Biochemist: The target is an amidohydrolase family protein from Staphylococcus warneri, possibly just one domain of it. Target sequence: MQLSTKANNLLGEAVQKHPERLAGFATLPTIEPELASQELERTVYEFGFKGAIINGHTLGDYLDHPKFEIIFEKAEQLNVPIYLHPAIPPDNVIDTYYKGNYSSDVAMQFASAGWGWHIETAIHLIRIVLSGTFDKYPNLKIVTGHNGEGVLYALQRLDTLIPPQLSHLKKKVSDYLKENIYYSISGYTYAPPFMQMYEQVGADHILYSSDYPYVSMKDTLDFVDQLDISEEDKDKILYKNAQQLFNL
The binder is a 66-residue minibinder. Starting binder sequence: GYFVGMNLLIVYSPDKVVDMLFVAVTDDDKLYVVSDSSSAEESSKPLPSDDDSEDIDDVVEFADSQ

Predicted complex (target, then binder):
């Protein structure tokens, strides 16, 4: 799609003005997966992009659909991660789950950034795991935000009810969620959800992000500084994990 | 302007901080840093308020001031 290429070219030019300070992730035309794979490769080689972002389902198709495997294959070949970002759930999900006996404005916040975006993304991530994507592409990494989009609450339950004997995966569901996934803070500054994530996945798979300009960089940095974790783990979260994952 | 696409931007600081920010591309070919609550699929929506967006050329200078 011309819009994806236009966006990537504009960002590519902008990051090249500050190559020691900025790097980019591509947006991809996922409605045409072969073109998306080609665009990912082009942006890595032409602009030094470090990954791609995908914003939810593609016209109701989730990334476990076999047509998207060419994108995962390319990302693994290039050794770049994919950031799975929230998007609004499909209309039928909004109608069923989020509309109710409250105003339409409340329903839209509930369906979007207040709740439905995050649950949609958690479901999306679990689908990718259950379809065997990480058995097929064991070096592929996915980044998700918002302290894990709620998926980390359910690790033990998923392992108990969908064990390898049922799923035919090489590992437990939680193994993939700890090994192939990185989790960004996304400007969340509450310690209890962070500590739950930290205890389950460990510091090596947590990434800093401020959600600037909505949340100040200072507020998010102050939050990390005040965490009751080692200085070594703070350095991993603040920069070392990203240096390793993004080849910075 | 209106959003026509969304990318991710990596900003790395001399203070050993690596941030991940979201960039909206508008229909007038401009780049803005926006909150991650924005959607790349919202081509008909107006830009958020100035409190919720920042011109990409300013982000390096702002990060240096932190």
């Amino acid at each position: 799609m011309q819009l994806s290429t236009k966006a990537n070219n504009l960002l590519g030019e902008a990051v090249q003005k500050h190559p020691e300070r900025l790097a980019g992730f591509a947006t991809l035309p996922t409605i045409e997966p072969e073109l998306a794979s080609q665009e990912l490769e082009r942006t890595v080689y032409e602009f030094g992009f470090k990954g791609a972002i995908i914003n939810g389902h593609t016209l109701g198709d989730y990334l476990d659909h076999p047509k998207f495997e060419i994108i995962f294959e390319k990302a693994e070949q290039l050794n770049v991660p994919i950031y799975l970002h929230p998007a609004i759930p499909p209309d039928n999900v909004i109608d069923t789950y989020y509309k109710g006996n409250y105003s339409s404005d409340v329903a839209m916040q509930f369906a979007s950034a207040g709740w439905g975006w995050h649950i949609e993304t958690a479901i999306h991530l679990i689908r990718i795991v259950l379809s065997g994507t990480f058995d097929k592409y064991p070096n592929l990494k996915i980044v998700t935000g918002h302290n894990g989009e709620g998926v980390l609450y359910a690790l033990q339950r998923l392992d108990t009810l969908i064990p390898p004997q049922l799923s035919h995966l090489k590992k437990k569901v939680s193994d993939y969620l700890k090994e192939n996934i990185y989790y960004s803070i996304s400007g969340y500054t509450y310690a209890p959800p962070f500590m739950q994530m930290y205890e389950q996945v460990g510091a090596d798979h947590i990434l800093y992000s401020s959600d600037y300009p909505y949340v100040s960089m200072k507020d998010t940095l102050d939050f990390v500084d005040q965490l009751d974790i080692s200085e070594e783990d703070k350095d991993k979260i603040l920069y070392k994990n990203a240096q390793q994952l993004f080849n910075l | 302007g209106y959003f026509v696409g969304m990318n991710l931007l990596i900003v790395y600081s001399p203070d050993k901080v690596v941030d991940m920010l979201f960039v909206a591309v508008t229909d007038d070919d401009k780049l803005y840093v926006v909150s991650d609550s924005s959607s790349a699929e919202e081509s008909s929506k107006p830009l958020p308020s100035d409190d919720d967006s920042e011109d990409i050329d300013d982000v390096v200078e702002f990060a240096d001031s932190q």
Where does it sit?

Structural biologist: Binder strand 1 pairs with the target strand holding A23 and F25. Strand 2 pairs with target L238 and reaches the loop around S210. Strand 3 lies over the target helix carrying K6 and L10, helix 1 points D36 at target H85 and H146, and helix 2 covers target R21 and L22. Everything here, structures and outcomes alike, is a model's prediction: plausible, but not tested by experiment. Each round alters the incumbent, the best design so far, and is kept only if predicted to bind better.

Biochemist: Round one is V18L, L31A and A40S. Assess whether these changes damage binding to the target.

Structural biologist: They do; predicted binding suffers. On strand 2, L18 keeps V18's backbone pairing with target L238 and adds contact with Q243. On strand 3, A31 loses most of L31's contact with target L10. S40 has no steady partner. The lost greasy contact at 31 may be the cost, though the round doesn't isolate it.

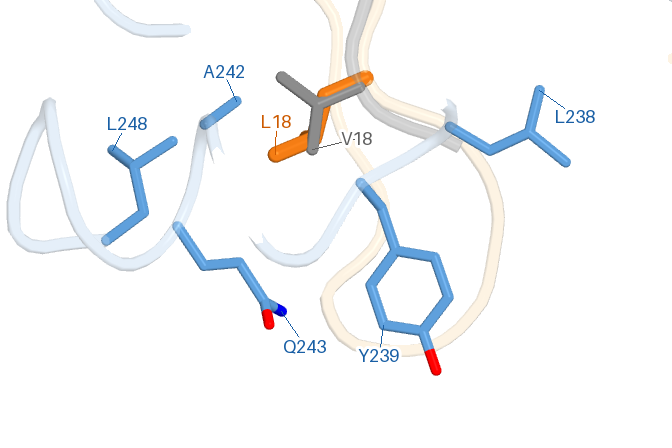
V18L on the binder, with the old side chain gray, the new one orange, and target residues L238, Y239, A242, Q243 and L248 blue. Throughout, dashed lines are the polar contacts of just the one model drawn; the text goes by what most predictions agree on, which may be fewer bonds.

Biochemist: Now Y12Q, P14W, D29L and D51Y. If you can, please tell me: does the binder become less sticky toward the target?

Structural biologist: No, it is predicted to be equally sticky. Q12 keeps Y12's backbone pairing with target R21 but loses the side chain's hydrogen bond to the backbone of P19. W14 makes less of target R21 than P14 did, and L29 gives up D29's salt bridge with K6. Y51 finds no steady contact. Perhaps the surviving strand pairing compensates; the contacts alone would suggest a loss.

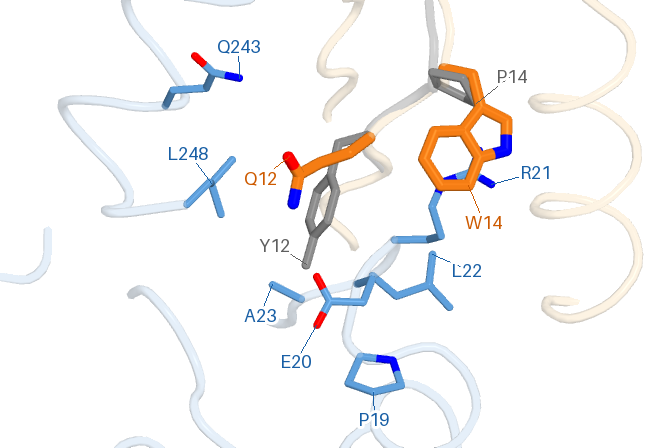
Y12Q and P14W on the binder, near target residues P19, E20, R21, L22, A23, Q243 and L248.

Biochemist: Next, V4I, V33L, A40G and Q66N. Is this a worse binder than the incumbent?

Structural biologist: No, it is expected to bind about the same. At the start of strand 1, I4 touches target L3 and K6 more fully than V4 did. L33 still rests on Y212 and N66 on M217, while G40 has no steady contact. These are mostly like-for-like swaps, which probably explains the small effect.

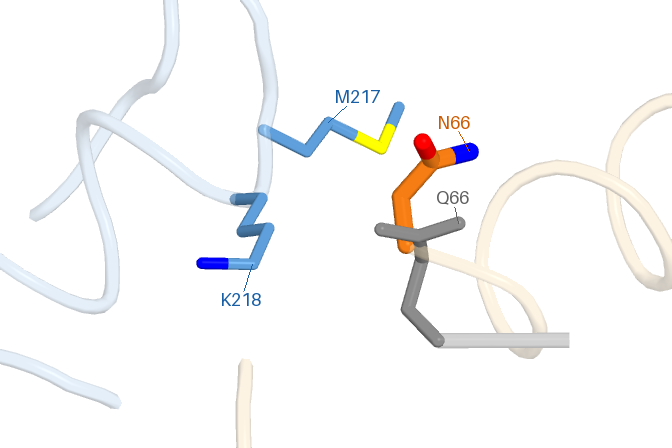
Q66N on the binder, near target residues M217 and K218.

Biochemist: K16V, D19A and D51E, still on the starting design. Assess whether they damage binding.

Structural biologist: They do; the model expects weaker binding. On strand 2, D19 hydrogen-bonds to target S210, both its side chain and its backbone. A19 cannot, and touches M217 instead. V16 also has less contact with Y239 than K16 had, and E51 has no steady partner. Losing a polar side chain beside a serine is a likely cause, but K16V came with it.

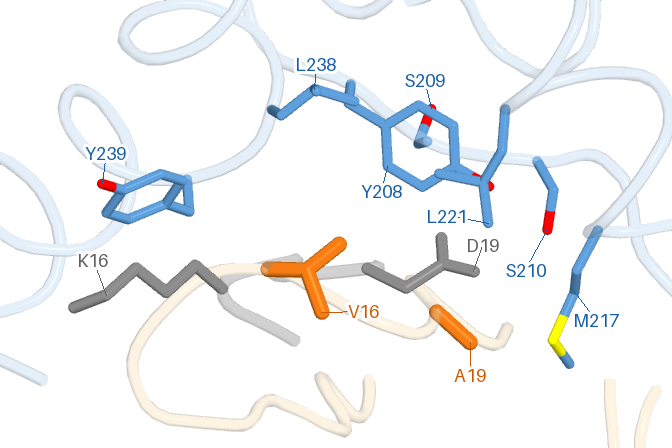
D19A and K16V on the binder, near target residues Y208, S209, S210, M217, L221, L238 and Y239.

Biochemist: Then V33K, A40I, D64N and Q66E. If you can, please tell me: is the binder less sticky?

Structural biologist: Yes, less sticky by prediction. On helix 2, D64 forms a salt bridge with target R21; N64 keeps only a hydrogen bond. K33 still touches Y212, E66 still touches M217, and I40 adds nothing steady. The lost charge pairing is a reasonable suspect, though not an isolated one.

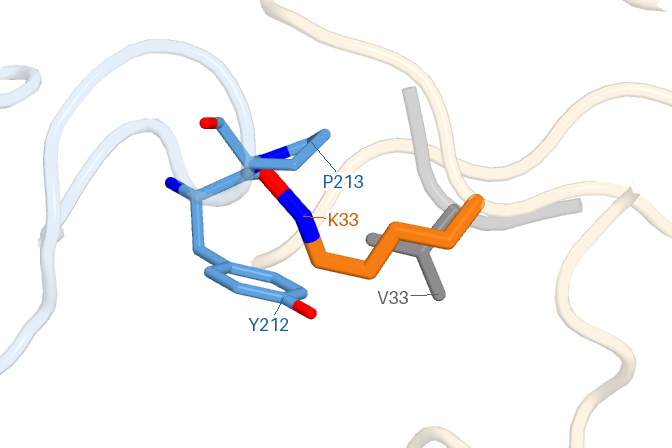
V33K on the binder, near target residues Y212 and P213.

Biochemist: V4L, D29E and A40L. Is this a worse binder than the incumbent?

Structural biologist: No, the two are predicted to bind about equally. L4 gains contact with target K6. On strand 3, E29 keeps D29's salt bridge with K6 and its contact with L10. L40 has no steady partner. Keeping the negative charge opposite a lysine probably makes D29E a mild swap.

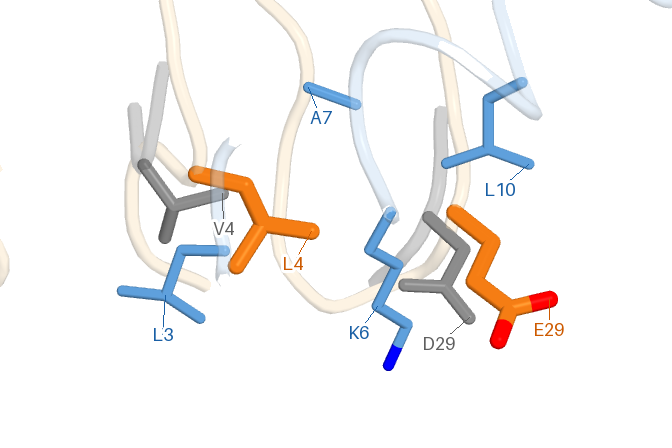
D29E and V4L on the binder, near target residues L3, K6, A7 and L10.

Biochemist: P14D, K16L, D19S and F22Y. Assess whether these damage binding.

Structural biologist: They do; predicted binding suffers. S19 loses D19's hydrogen bonds to target S210, as A19 did. D14 drops P14's contact with R21, and L16 loosens the one with Y239. Y22 keeps F22's contacts with I53, Y83 and H85 and adds a hydrogen bond to Y83. That gain evidently doesn't cover the rest; the missing acid at 19 is again a suspect.

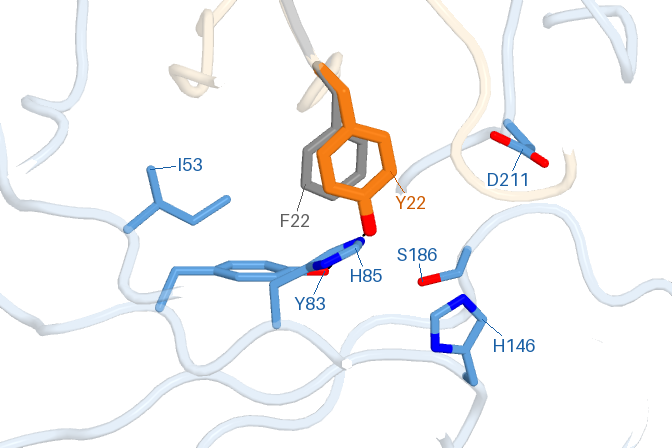
F22Y on the binder, near target residues I53, Y83, H85, H146, S186 and D211.

Biochemist: N7T, V17F and V60Y. If you can, please tell me: does stickiness drop?

Structural biologist: No, the model sees equal stickiness. On strand 1, T7 loses N7's hydrogen bonds to target N8 and to the backbone of F25, but still touches L11 and T27 and adds A7. F17 keeps V17's contacts with Y208 and L221. Y60 stays on H18 and R21 but leaves L22. The retained contacts may offset the lost hydrogen bonds.

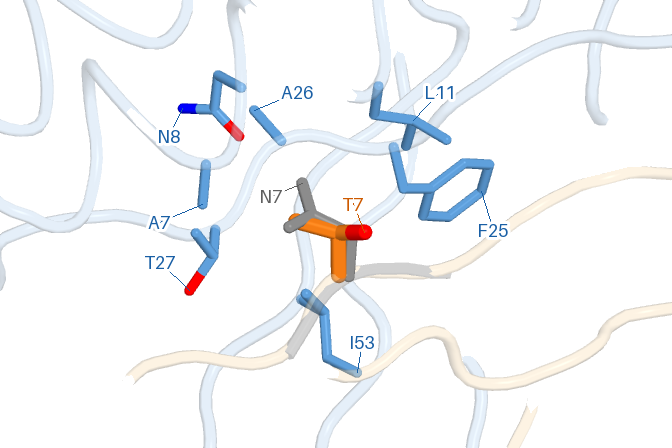
N7T on the binder, near target residues A7, N8, L11, F25, A26, T27 and I53.

Biochemist: L9I, V18T, S35A and D52H. Is the result a worse binder than the incumbent?

Structural biologist: No, about the same, as predicted. T18 keeps the backbone pairing with target L238 and adds a side-chain hydrogen bond to that residue's backbone, but loses V18's contact with L248. I9 trades L22 for L11. A35 stays on Y214, and H52 now rests there more firmly than D52 did. Gains and losses seem to balance.

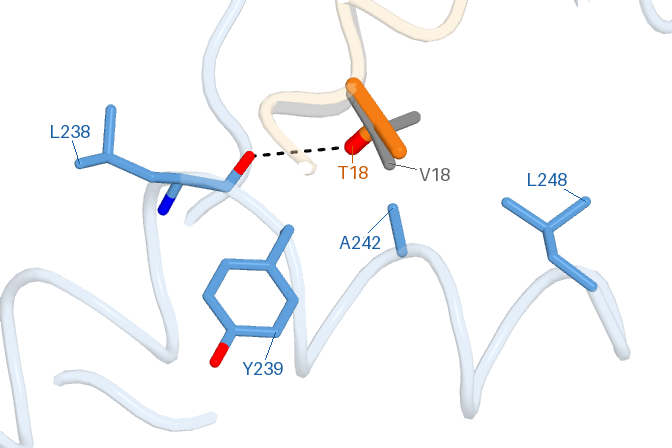
V18T on the binder, near target residues L238, Y239, A242 and L248.

Biochemist: K16M, M20V, D52L and F62V. Assess whether binding is damaged.

Structural biologist: It isn't; binding is predicted to be stable. On strand 2, V20 keeps M20's contact with target S209 but is too short to hold L207 and F246. M16 loosens the contact with Y239. V62 keeps M217 but loses Y212, and L52 finds little. Contacts gained by unchanged strand 1 residues may compensate.

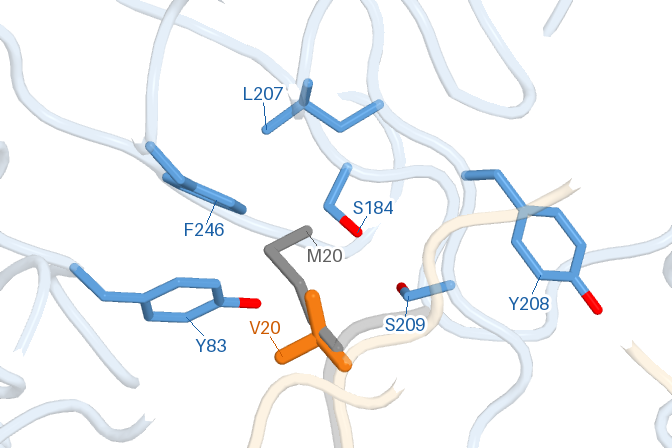
M20V on the binder, near target residues Y83, S184, L207, Y208, S209 and F246.

Biochemist: D19E, L21I and E54L. If you can, please tell me: is the binder less sticky?

Structural biologist: No, equally sticky in the model. E19 keeps both hydrogen bonds that D19 makes to target S210, and reaches M217. I21 still covers Y212, while L54 loses E54's contact there. Keeping an acid at 19 plausibly explains why this change is mild.

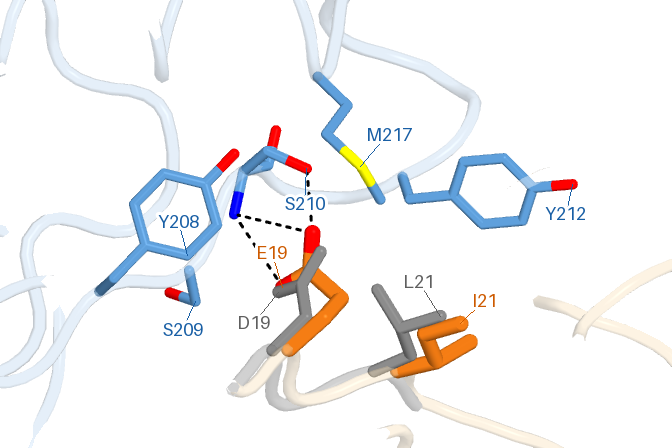
D19E and L21I on the binder, near target residues Y208, S209, S210, Y212 and M217.

Biochemist: V4I, L9A, V17T and M20L. Is this a worse binder than the incumbent?

Structural biologist: No, it is predicted to bind better, so all four changes carry forward. I4 touches target L3 and K6. L20 keeps M20's contacts with L207 and F246 and adds F25. A9 gives up L9's contact with L22, and T17 keeps Y208 but not L221. Better greasy contact at 4 and 20 may help, but nothing separates the four.

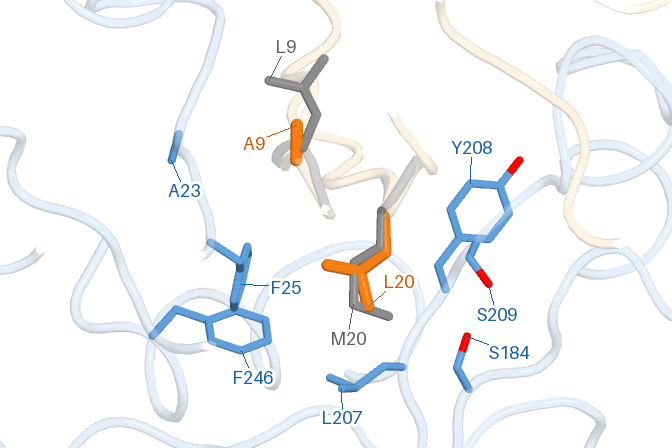
M20L and L9A on the binder, near target residues A23, F25, S184, L207, Y208, S209 and F246.

Biochemist: On that new incumbent, I4L, L8V, F22M and A63I. Assess whether they damage binding.

Structural biologist: They don't; predicted binding is stable. V8 keeps L8's backbone pairing with target F25 and its contacts with I53 and Y83. M22 holds H85 but loses F22's contacts with I53 and Y83. L4 lets go of K6, while I63 gains M217. The new contact may offset the losses.

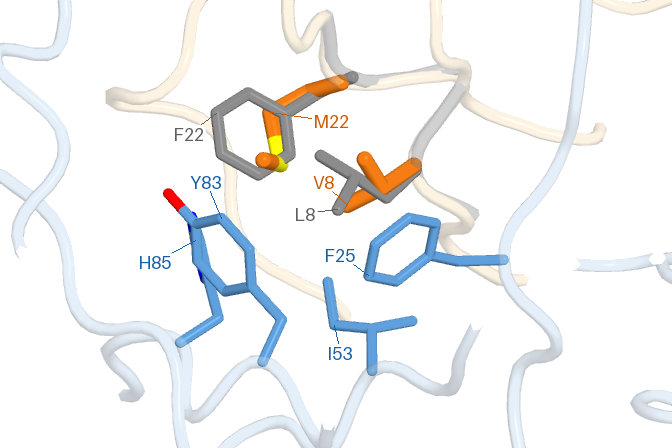
L8V and F22M on the binder, near target residues F25, I53, Y83 and H85.

Biochemist: N7D, L8I and K16P. If you can, please tell me: does the binder become less sticky?

Structural biologist: Yes, much less sticky by prediction, and the modelled binder shifts on the target. D7 loses N7's hydrogen bonds to target N8 and the backbone of F25. I8 keeps all of L8's contacts, and P16 still touches Y239. Proline is a poor fit for a strand, so K16P is a likely culprit, but N7D can't be cleared.

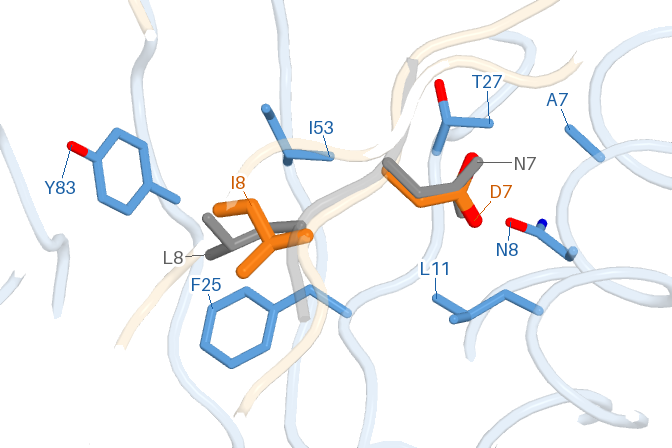
N7D and L8I on the binder, near target residues A7, N8, L11, F25, T27, I53 and Y83.

Biochemist: L8F, A9W and D64W. Is this a worse binder than the incumbent?

Structural biologist: Yes, it is predicted to bind far worse. F8 keeps the pairing with target F25 but loses I53. W9 gains L11, A14 and L22, where A9 touched little. W64 swaps D64's salt bridge with R21 for contact with M217. The lost charge pair and the added bulk are both suspects; the contacts alone don't explain so large a drop.

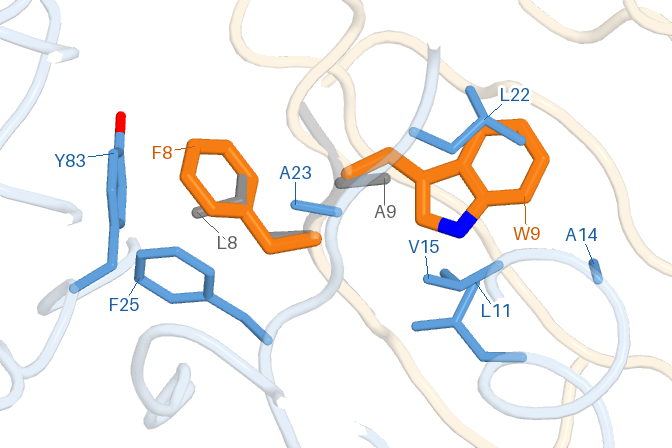
L8F and A9W on the binder, near target residues L11, A14, V15, L22, A23, F25 and Y83.

Biochemist: S13K, V18L and A63V. Assess whether binding is damaged.

Structural biologist: It isn't; binding is predicted to improve, and this becomes the incumbent. K13 and V63 both now rest on target M217, which S13 and A63 did not reach. L18 keeps the pairing with L238 and gains Q243 while losing L248. Unchanged K16 gains a hydrogen bond to Y239. The added contact with M217 is a plausible reason, shared between two changes. V18L also appeared in round one's losing set, so its effect may depend on its companions.

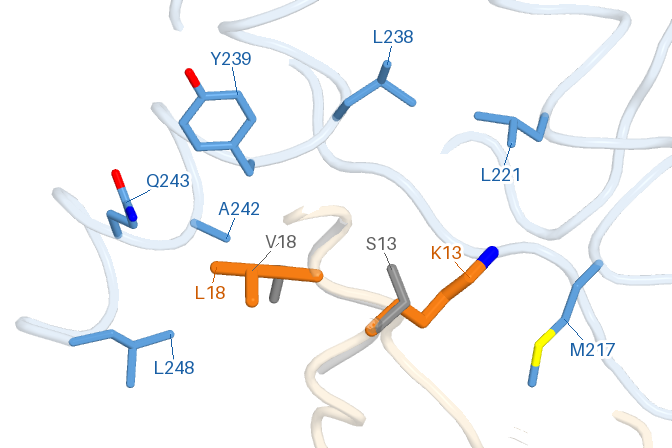
V18L and S13K on the binder, near target residues M217, L221, L238, Y239, A242, Q243 and L248.

Biochemist: I4Y, D19E, D29Q and I56T. If you can, please tell me: is it less sticky?

Structural biologist: Yes, far less sticky in the model. E19 again keeps the hydrogen bonds to target S210, so it looks an unlikely cause. Y4 loses K6, Q29 loses D29's salt bridge with K6, and T56, on helix 2, loses I56's contact with L22. Putting a polar side chain against a greasy patch may hurt, but the round doesn't single out position 56.

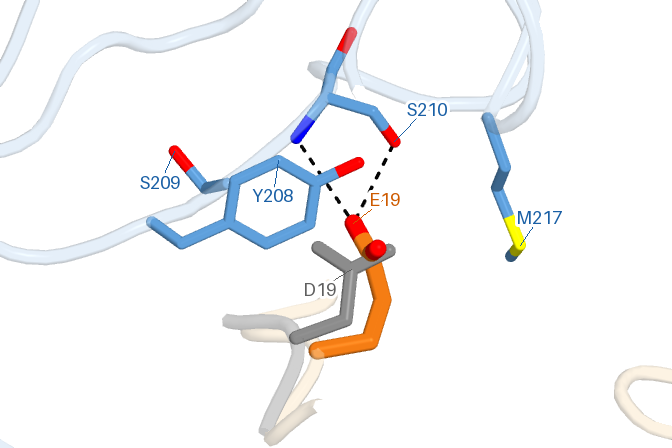
D19E on the binder, near target residues Y208, S209, S210 and M217.

Biochemist: V11H, L18F, D36E and I56M. Is this a worse binder than the incumbent?

Structural biologist: Yes, it is predicted to bind far worse. F18 still touches target Y239, A242 and Q243, but the backbone pairing with L238 is gone. M56 leaves L22 for Y212. E36 keeps D36's hydrogen bonds to H85 and H146, and H11 changes little. The bulkier ring at 18 may disturb the strand, though the changes aren't separated.

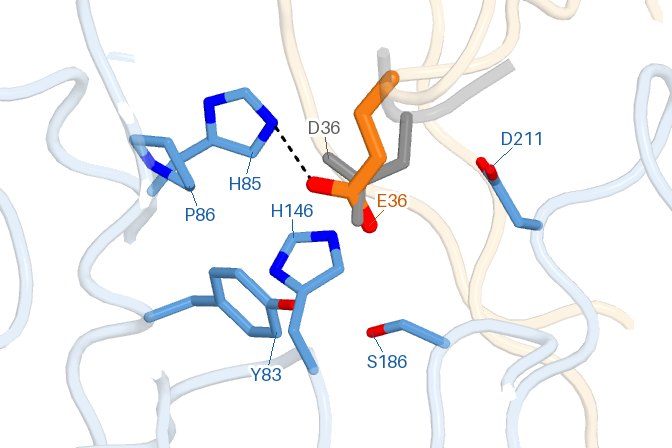
D36E on the binder, near target residues Y83, H85, P86, H146, S186 and D211.

Biochemist: So which design stands best overall?

Structural biologist: The one from S13K, V18L and A63V, built on V4I, L9A, V17T and M20L. It is predicted to bind far better than the start. Best binder sequence: GYFIGMNLAIVYKPDKTLDLLFVAVTDDDKLYVVSDSSSAEESSKPLPSDDDSEDIDDVVEFVDSQ

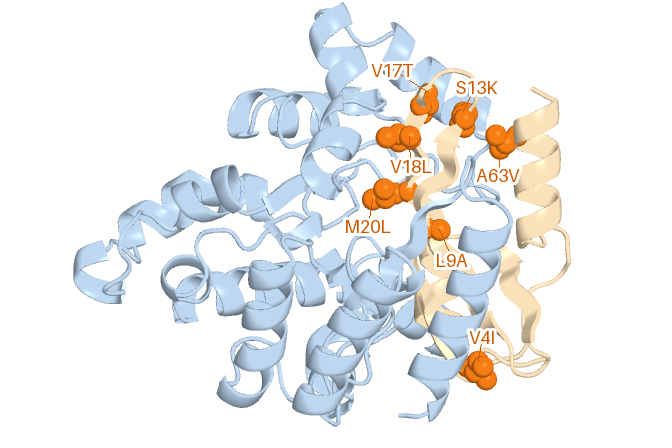
The whole final complex, with the target pale blue, the binder pale orange, and the side chains that differ from the start shown as orange spheres.

Biochemist: What does this target want from a binder?

Structural biologist: The predictions favor two well-paired edge strands. Strand 1 should line up with target R21, A23 and F25, with a greasy residue at 8; valine is tolerated there. Strand 2 should pair with L238. Leucine at 18 suits the best design and threonine was tolerated earlier, but phenylalanine appears only in a round that fares far worse. Avoid proline at 16.

Keep an acid at 19 for target S210: glutamate holds the hydrogen bonds, while alanine and serine lose them, both in losing rounds. Keep D64 opposite R21, since both replacements sit in losing rounds. The acid at 29 matches K6, but its value is less certain, because D29L came with no predicted loss.

Favor greasy side chains at 20, for L207 and F246, and at 56, for L22. Contact with M217 from 13 and 63 looks useful. At 9, small is acceptable and tryptophan is risky. Position 40 matters little by contacts: none of its replacements finds a steady partner. Most changes came in groups, so these are leanings to test one at a time.